Student: The target is the Velvet domain-containing protein from Rhizoctonia solani: MSNNFVTYPGIQEMYIGKPIPNVSGPFAGRTIRSQLEECQKPDLGRKFAKRDRRPVDPPPVIRLRMFEVLDEGTENQREEELPAESIETIGLVAHVDLFAAKPPPRTGFGSLEGAMQISPNSEYNSYNRGIGGQQDQIDESLLVVDENEVLTSAAFGSTFAHAVTIRDLKGESVVYFVFPDISVKIEGHFVLRYRCCNLRSRVAGSDDVPIMAELRR

The starting minibinder is: SKERLRRLVRRLLREDKELTSSQKDKAEEVMMKLIDKYGDQISEEELKDQFPNLVKVMKYWFPFDTDN

Predicted structure:
């Protein structure tokens, strides 16, 4: 009867970075918002030789933070961050995807005719990649992620990680995802996208596992 | 025991008809790491109950594995 279709395509993506009202798993009955933070950025955004198979250095390290939404819908609604030691990590997993970062297609040549006769097949032409992209002069702030061009097959190593809780020197715990052996075998500019979920969690009205949070770098 | 959990995972994946062979290999890797780290805290019943969620996540994360 309802005309609300928010559960349509992308049901798993409906809650990214938003409060999830859990009906099963370790947080059943609780509404949890999750956030991913980059603690260690790999050296990306410069060329990778096709024969260079070494893992990215330093390896990516991504922190997970969770916040419980309390008294939702009341005047006392608030969020409280969960201590890392209270976060059950069993079933918490993250996956990384690789996307191309390209200059905007309409502004790359200022509407000049220089690239007008370049067909999609000429994209395989090496001189067009070197010239058309203006690699030496590309301002990274102008790059646009093409979410339809998923390049994860060009990433070597394990593209998923299980959460771990690590105590720092002060005895404080932090939940991390570490990707120690990821390498990229194609040249260009890339963005890594991290997404995490809990294999044990469900929300009401959905058979899908909700994605808890996302981070793009 | 952890070894019983590993055998259960292999059986569930072998009998599964939704995942491709490549997706099953990745699912096995995920579950073996889970068992290695937390196997003393997981019952066989919990693992069976959550297996459908594993299947859904594998299909979502690895949609381009194989020609499916």
């Amino acid at each position: 009867m309802s005309n609300n279709f928010v559960t349509y395509p992308g049901i798993q993506e409906m809650y990214i970075g938003k409060p999830i009202p859990n009906v099963s798993g370790p947080f059943a009955g609780r509404t949890i918002r999750s956030q991913l933070e980059e603690c260690q950025k790999p050296d990306l955004g410069r060329k990778f030789a096709k024969r260079d198979r070494r893992p990215v250095d330093p390896p990516p390290v991504i922190r997970l933070r969770m916040f419980e939404v309390l008294d939702e819908g009341t005047e006392n609604q608030r969020e409280e961050e969960l201590p890392a030691e209270s976060i059950e990590t069993i079933g918490l997993v993250a996956h990384v995807d690789l996307f191309a970062a390209k200059p905007p297609p309409r502004t790359g040549f200022g509407s000049l005719e220089g690239a007008m006769q370049i067909s999609p097949n000429s994209e395989y032409n090496s001189y067009n990649r070197g010239i058309g992209g203006q690699q030496d002069q590309i301002d990274e702030s102008l790059l646009v992620v093409d979410e339809n061009e998923v390049l994860t097959s060009a990433a070597f190593g394990s593209t998923f990680a299980h959460a771990v809780t690590i105590r720092d020197l002060k005895g404080e715990s932090v939940v991390y995802f570490v990707f120690p052996d990821i390498s990229v075998k194609i040249e260009g500019h890339f963005v890594l996208r991290y997404r995490c979920c809990n294999l044990r969690s469900r929300v009401a009205g959905s058979d899908d596992v909700p994605i808890m949070a996302e981070l793009r770098r | 025991s952890k070894e019983r959990l590993r055998r259960l995972v292999r059986r569930l994946l072998r009998e599964d008809k939704e995942l491709t062979s490549s997706q099953k290999d990745k699912a096995e890797e995920v579950m073996m790491k889970l068992i290695d780290k937390y196997g003393d805290q997981i019952s066989e019943e919990e693992l069976k109950d959550q297996f459908p969620n594993l299947v859904k996540v594998m299909k979502y994360w690895f949609p381009f594995d194989t020609d499916n």

Tutor: Every structure and binding outcome here comes from prediction, and none from measurement.

Student: Does Y60L, in the binder's third helix, push predicted affinity up or down?

Tutor: Down. Y60 rests against the target's Q12, E13 and I211 and hydrogen-bonds to E13 and R195. With leucine, the binder has no reliably predicted placement. Losing the ring, the hydroxyl or both could be responsible.

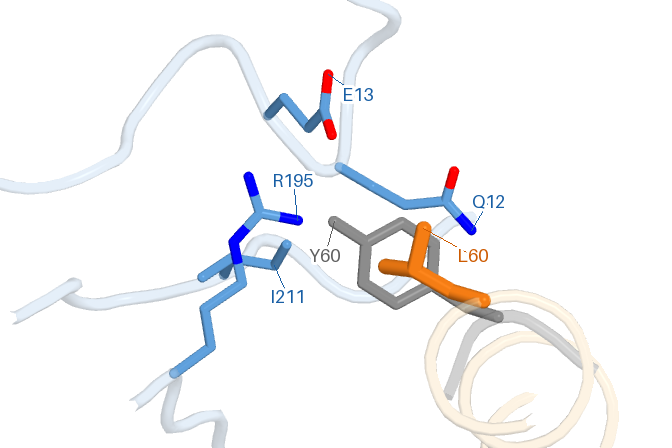
Y60L beside target Q12, E13, R195 and I211, with the old side chain gray, the new one orange and target residues blue. The close-ups each come from a single predicted structure, whose polar contacts are dashed; the description keeps to bonds found in a majority of the models.

Student: Relative to the running best, still the starting design, would Y60F be expected to raise or lower binding?

Tutor: Lower it, most likely, and the placement is again uncertain. Phenylalanine keeps the ring but lacks the hydroxyl, which suggests that a purely hydrophobic side chain suits the target's charged E13 and R195 poorly.

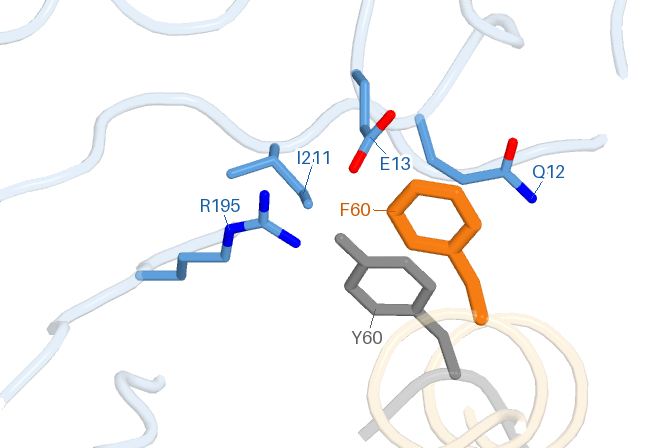
Y60F with target Q12, E13, R195 and I211.

Student: Does L54A, in the same helix, reduce the binder's modelled hold on the target?

Tutor: No, the predicted hold becomes firmer, and this is the new running best. Leucine and alanine both only graze target L199. Elsewhere, binder K56 gains contact with target G10, and binder Y60 trades target Q12 for Y8 and I11, while binder N53 loses its hydrogen bond to target R202. The smaller side chain may let the helix settle differently.

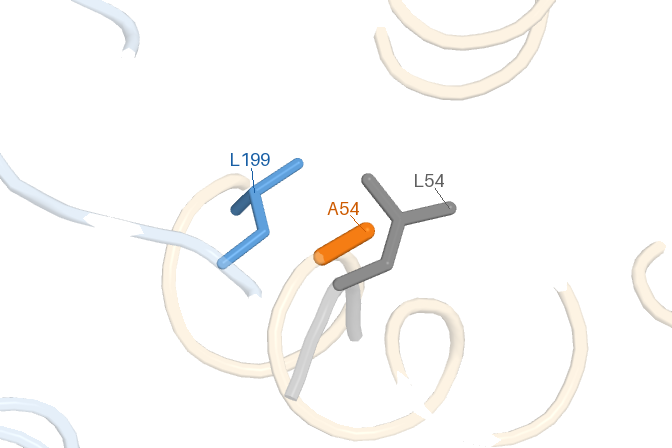
L54A with target L199.

Student: Does K33G, in the second helix, make the predicted association less stable?

Tutor: No, it becomes more stable, so K33G joins L54A in the running best. Lysine lies against H162 on a target strand, whereas glycine hardly reaches it. However, the backbone of binder L34 now hydrogen-bonds to H162, and binder E29 to target S158, while some third-helix contacts shift. Glycine usually destabilises helices, but here removing the side chain may allow a closer approach.

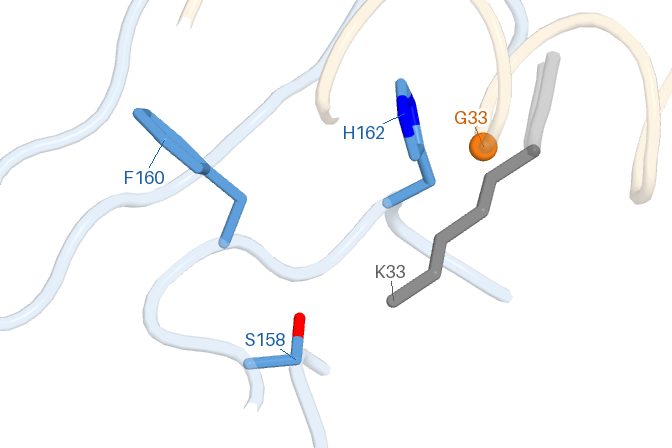
K33G with target S158, F160 and H162.

Student: Is complex formation predicted to be favoured or disfavoured by E29D?

Tutor: Disfavoured. Binder E29, in the second helix, hydrogen-bonds to target S158 and leans on F160. Aspartate keeps the charge but makes no lasting contact, probably because it is a carbon shorter. Binder K26 also loses touch with target F160.

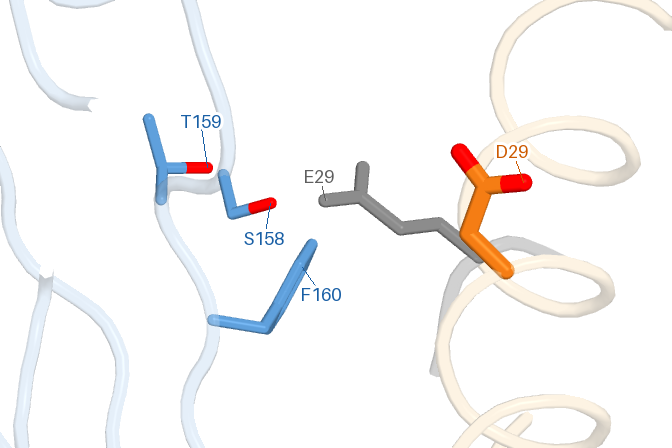
E29D with target S158, T159 and F160.

Student: Which way does K56Q, in the third helix, move computed affinity?

Tutor: Down. Lysine lies along target D207 and hydrogen-bonds to its backbone. Glutamine touches target I11 instead, and binder W61 loses contact with target I211. The longer, positive side chain plausibly suits this acidic loop better.

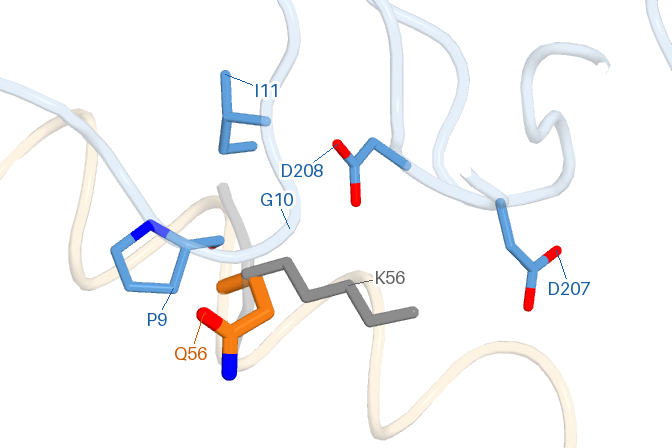
K56Q with target P9, G10, I11, D207 and D208.

Student: Would Q50M, also in the third helix, be expected to raise or lower binding?

Tutor: Raise it, most likely, and it is carried into the running best. Both side chains sit against target L199 and R200, but methionine is more hydrophobic and may better suit the leucine and the arginine's carbon chain. The contacts alone don't explain the gain, since binder E46 loses a salt bridge to target R200, E29 its hydrogen bond to target S158, and W61 its contact with target F160.

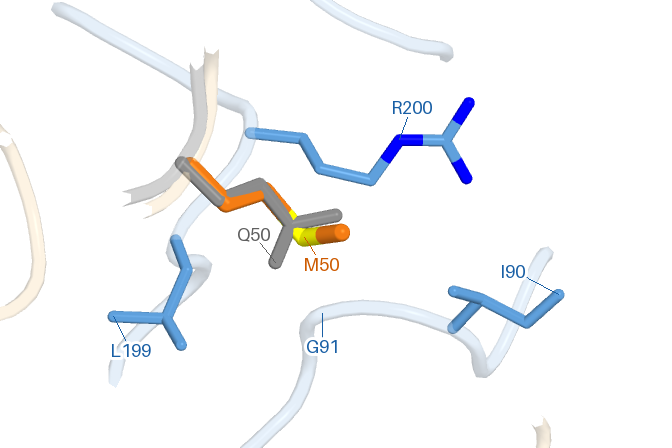
Q50M with target I90, G91, L199 and R200.

Student: Does I42R, in the loop between the second and third helices, weaken the predicted hold?

Tutor: Yes, by a large margin. Isoleucine nestles against target I90. Arginine keeps that contact and forms a salt bridge with target E88, but brings its positive charge near target R200. The binder's second helix also loses the L34 hydrogen bond to target H162, along with contacts from K37 to target V164 and Y38 to target T89. Repulsion and displaced packing probably outweigh the salt bridge.

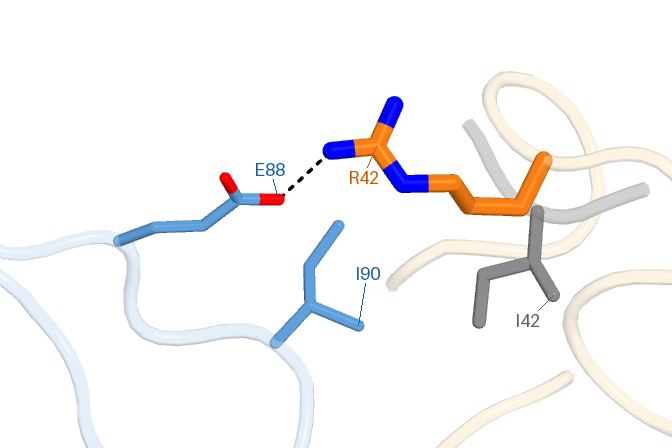
I42R with target E88 and I90.

Student: Does Y60N make the modelled association less stable?

Tutor: No, stability is about the same, and the running best keeps tyrosine. In this design, Y60 touches target Q12 and E13 and hydrogen-bonds to E13. Asparagine stays against Q12 and hydrogen-bonds to target D208 instead, which may compensate.

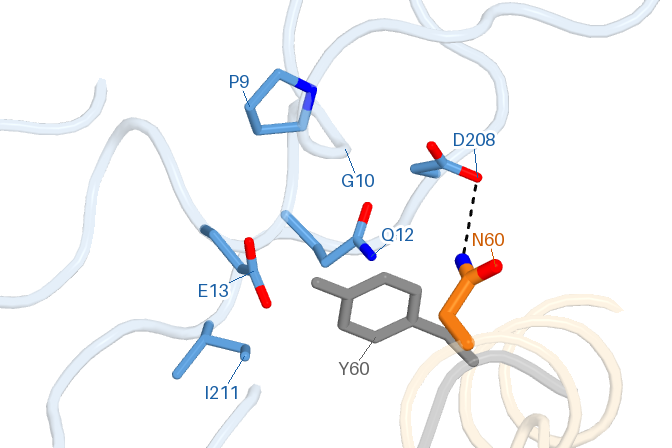
Y60N with target P9, G10, Q12, E13, D208 and I211.

Student: Do the predictions favour or disfavour complex formation with Y60S?

Tutor: Neither, so it isn't kept. Serine retains only the contact with target Q12, and binder Y38 loses its packing against target T89. Neither the ring nor the hydrogen bond to target E13 seems essential here. Polarity may be what matters, though leucine and phenylalanine were compared in the starting design, so the background differs too.

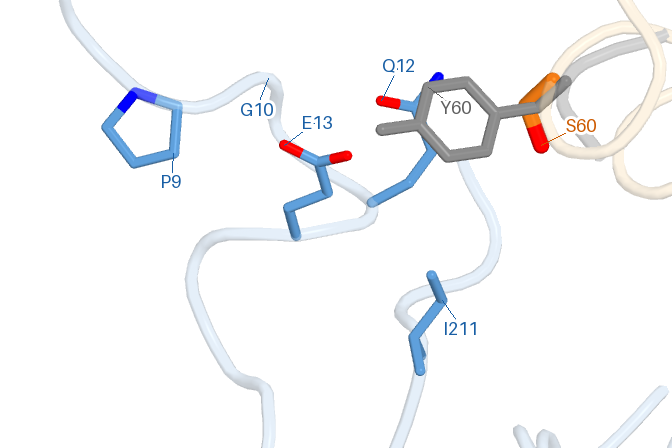
Y60S with target P9, G10, Q12, E13 and I211.

Student: Does N53Y, in the third helix, send predicted affinity up or down?

Tutor: Neither direction, it seems, and asparagine stays. N53 touches target L199 and V209 and hydrogen-bonds to R202 and the L199 backbone. Tyrosine gives up that backbone bond but keeps the rest and adds packing against R202. Binder K56 loses its hydrogen bond to target D207, yet also escapes the positive charge of R202. These changes may cancel.

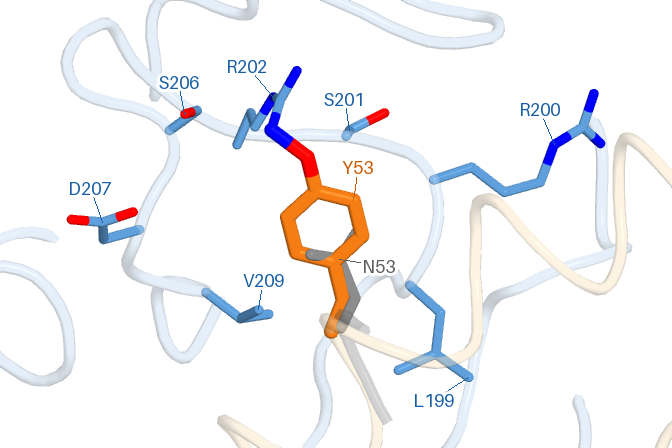
N53Y with target L199, R200, S201, R202, S206, D207 and V209.

Student: Against the running best, should we expect N53D to raise or lower binding?

Tutor: Lower it, most likely. Aspartate still touches target L199 and V209 and forms a salt bridge with R202, but cannot donate a hydrogen bond to the L199 backbone. Tyrosine loses that bond without a net penalty, so the extra cost may come from placing a charge against hydrophobic residues.

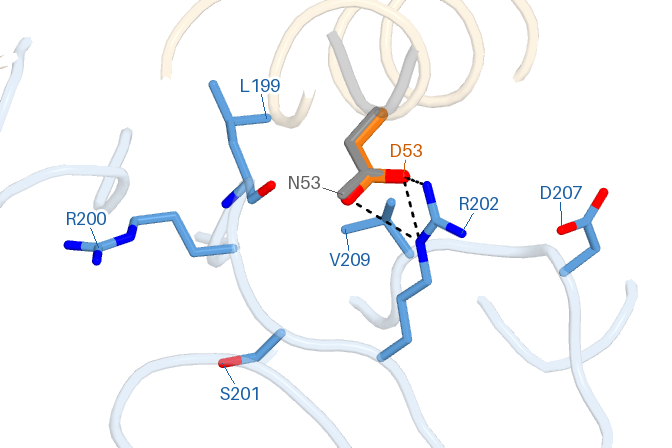
N53D with target L199, R200, S201, R202, D207 and V209.

Student: Does M58I, in the third helix, loosen the computed hold?

Tutor: No, the hold is about the same, and the edit isn't kept. Methionine and isoleucine both meet target F160, which binder W61 now touches too. Either hydrophobic side chain appears adequate against that ring.

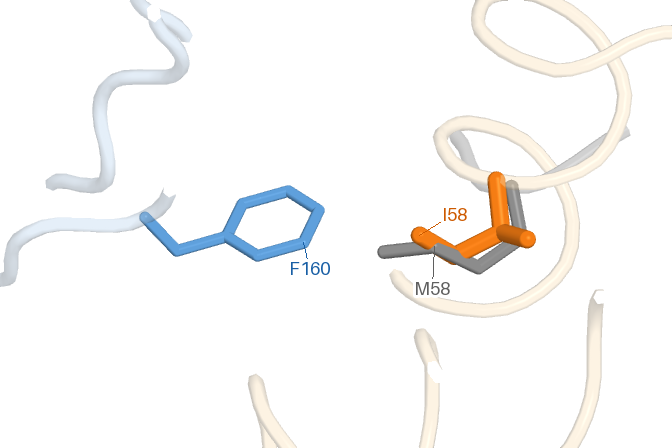
M58I with target F160.

Student: Does F62S, in the loop after the third helix, destabilise the predicted association?

Tutor: Yes, it becomes less stable. Phenylalanine sits against target H95 and F160, while serine keeps no consistent contact. Binder K26 and E29 also stop packing against F160, although E29 regains its hydrogen bond to target S158. The binder's ring probably helps hold this cluster together.

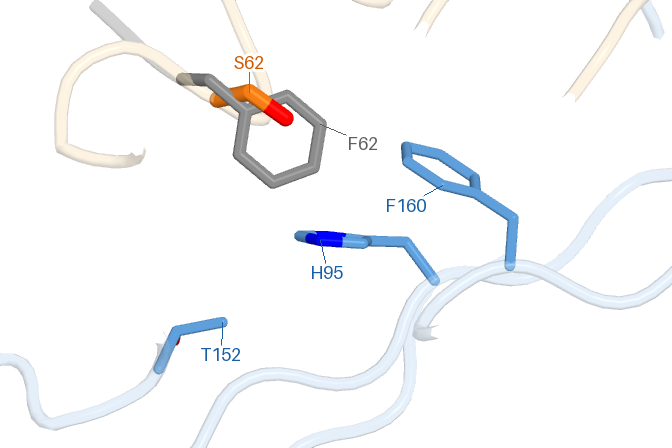
F62S with target H95, T152 and F160.

Student: In the models, is complex formation favoured or disfavoured by V30A, in the second helix?

Tutor: Neither, and valine stays. Alanine preserves both the contact with target F160 and the backbone hydrogen bond to target H162, so valine's extra bulk seems to add little.

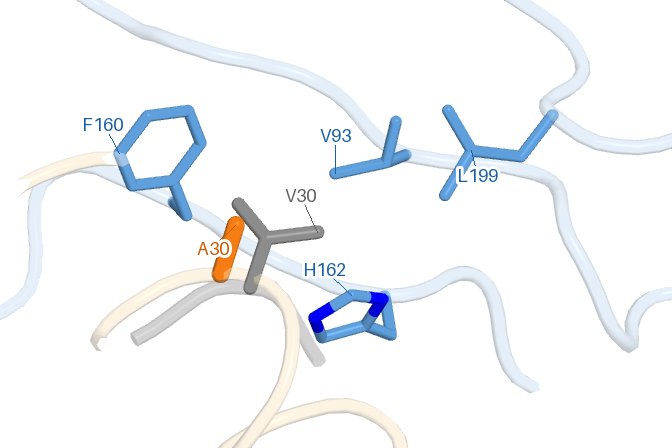
V30A with target V93, F160, H162 and L199.

Student: Does V30L shift expected affinity up or down?

Tutor: Neither direction, it seems, so it isn't carried forward. Leucine keeps valine's interactions and adds packing against target V93 and H162, with no clear benefit. The backbone hydrogen bond, shared by all these variants, may matter more than side-chain size.

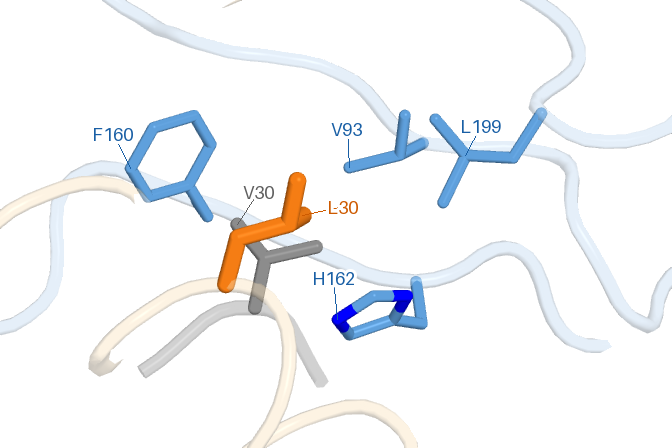
V30L with target V93, F160, H162 and L199.

Student: Which design is best overall?

Tutor: The one carrying K33G, Q50M and L54A. It has a confidently modelled interface and is predicted to bind far better than the start.

Its sequence is: SKERLRRLVRRLLREDKELTSSQKDKAEEVMMGLIDKYGDQISEEELKDMFPNAVKVMKYWFPFDTDN

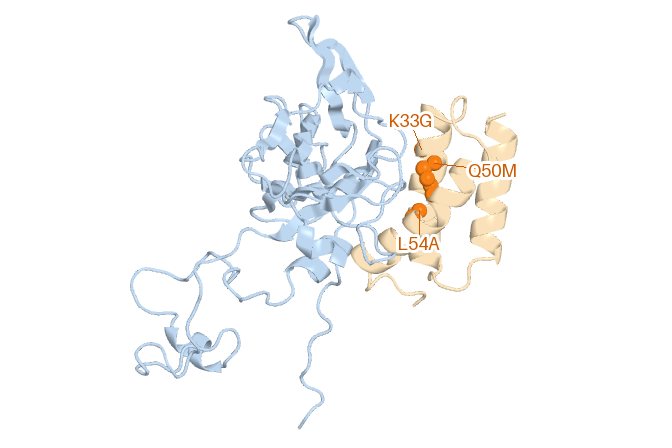
The final complex, with the target pale blue, the binder pale orange and side chains that differ from the start as orange spheres.

Student: What does this target want from a binder?

Tutor: The predictions favour hydrophobic cover for the target's strands. Binder F62 meets target H95 and F160, supported at F160 by binder positions 30 and 58, which tolerate the hydrophobic swaps tried. Glutamate's reach is preferred at binder position 29. Binder V57 and W61 lie against target C197, and binder Y38 and L34 contact target T89 and H162 respectively, though none of those binder residues was varied.

Along the target's loops, the predictions favour isoleucine at binder position 42 against target I90, methionine at 50 against L199 and R200, a neutral hydrogen-bonding residue at 53 near R202, and lysine at 56 beside D207. Binder position 60, next to target Q12 and E13, appears to want a polar group, while small residues are favoured at 33 and 54.

The predictions argue against shortening binder E29, removing the F62 ring, neutralising K56 or making position 60 purely hydrophobic. They also disfavour arginine at 42 and aspartate at 53, even though each forms a salt bridge.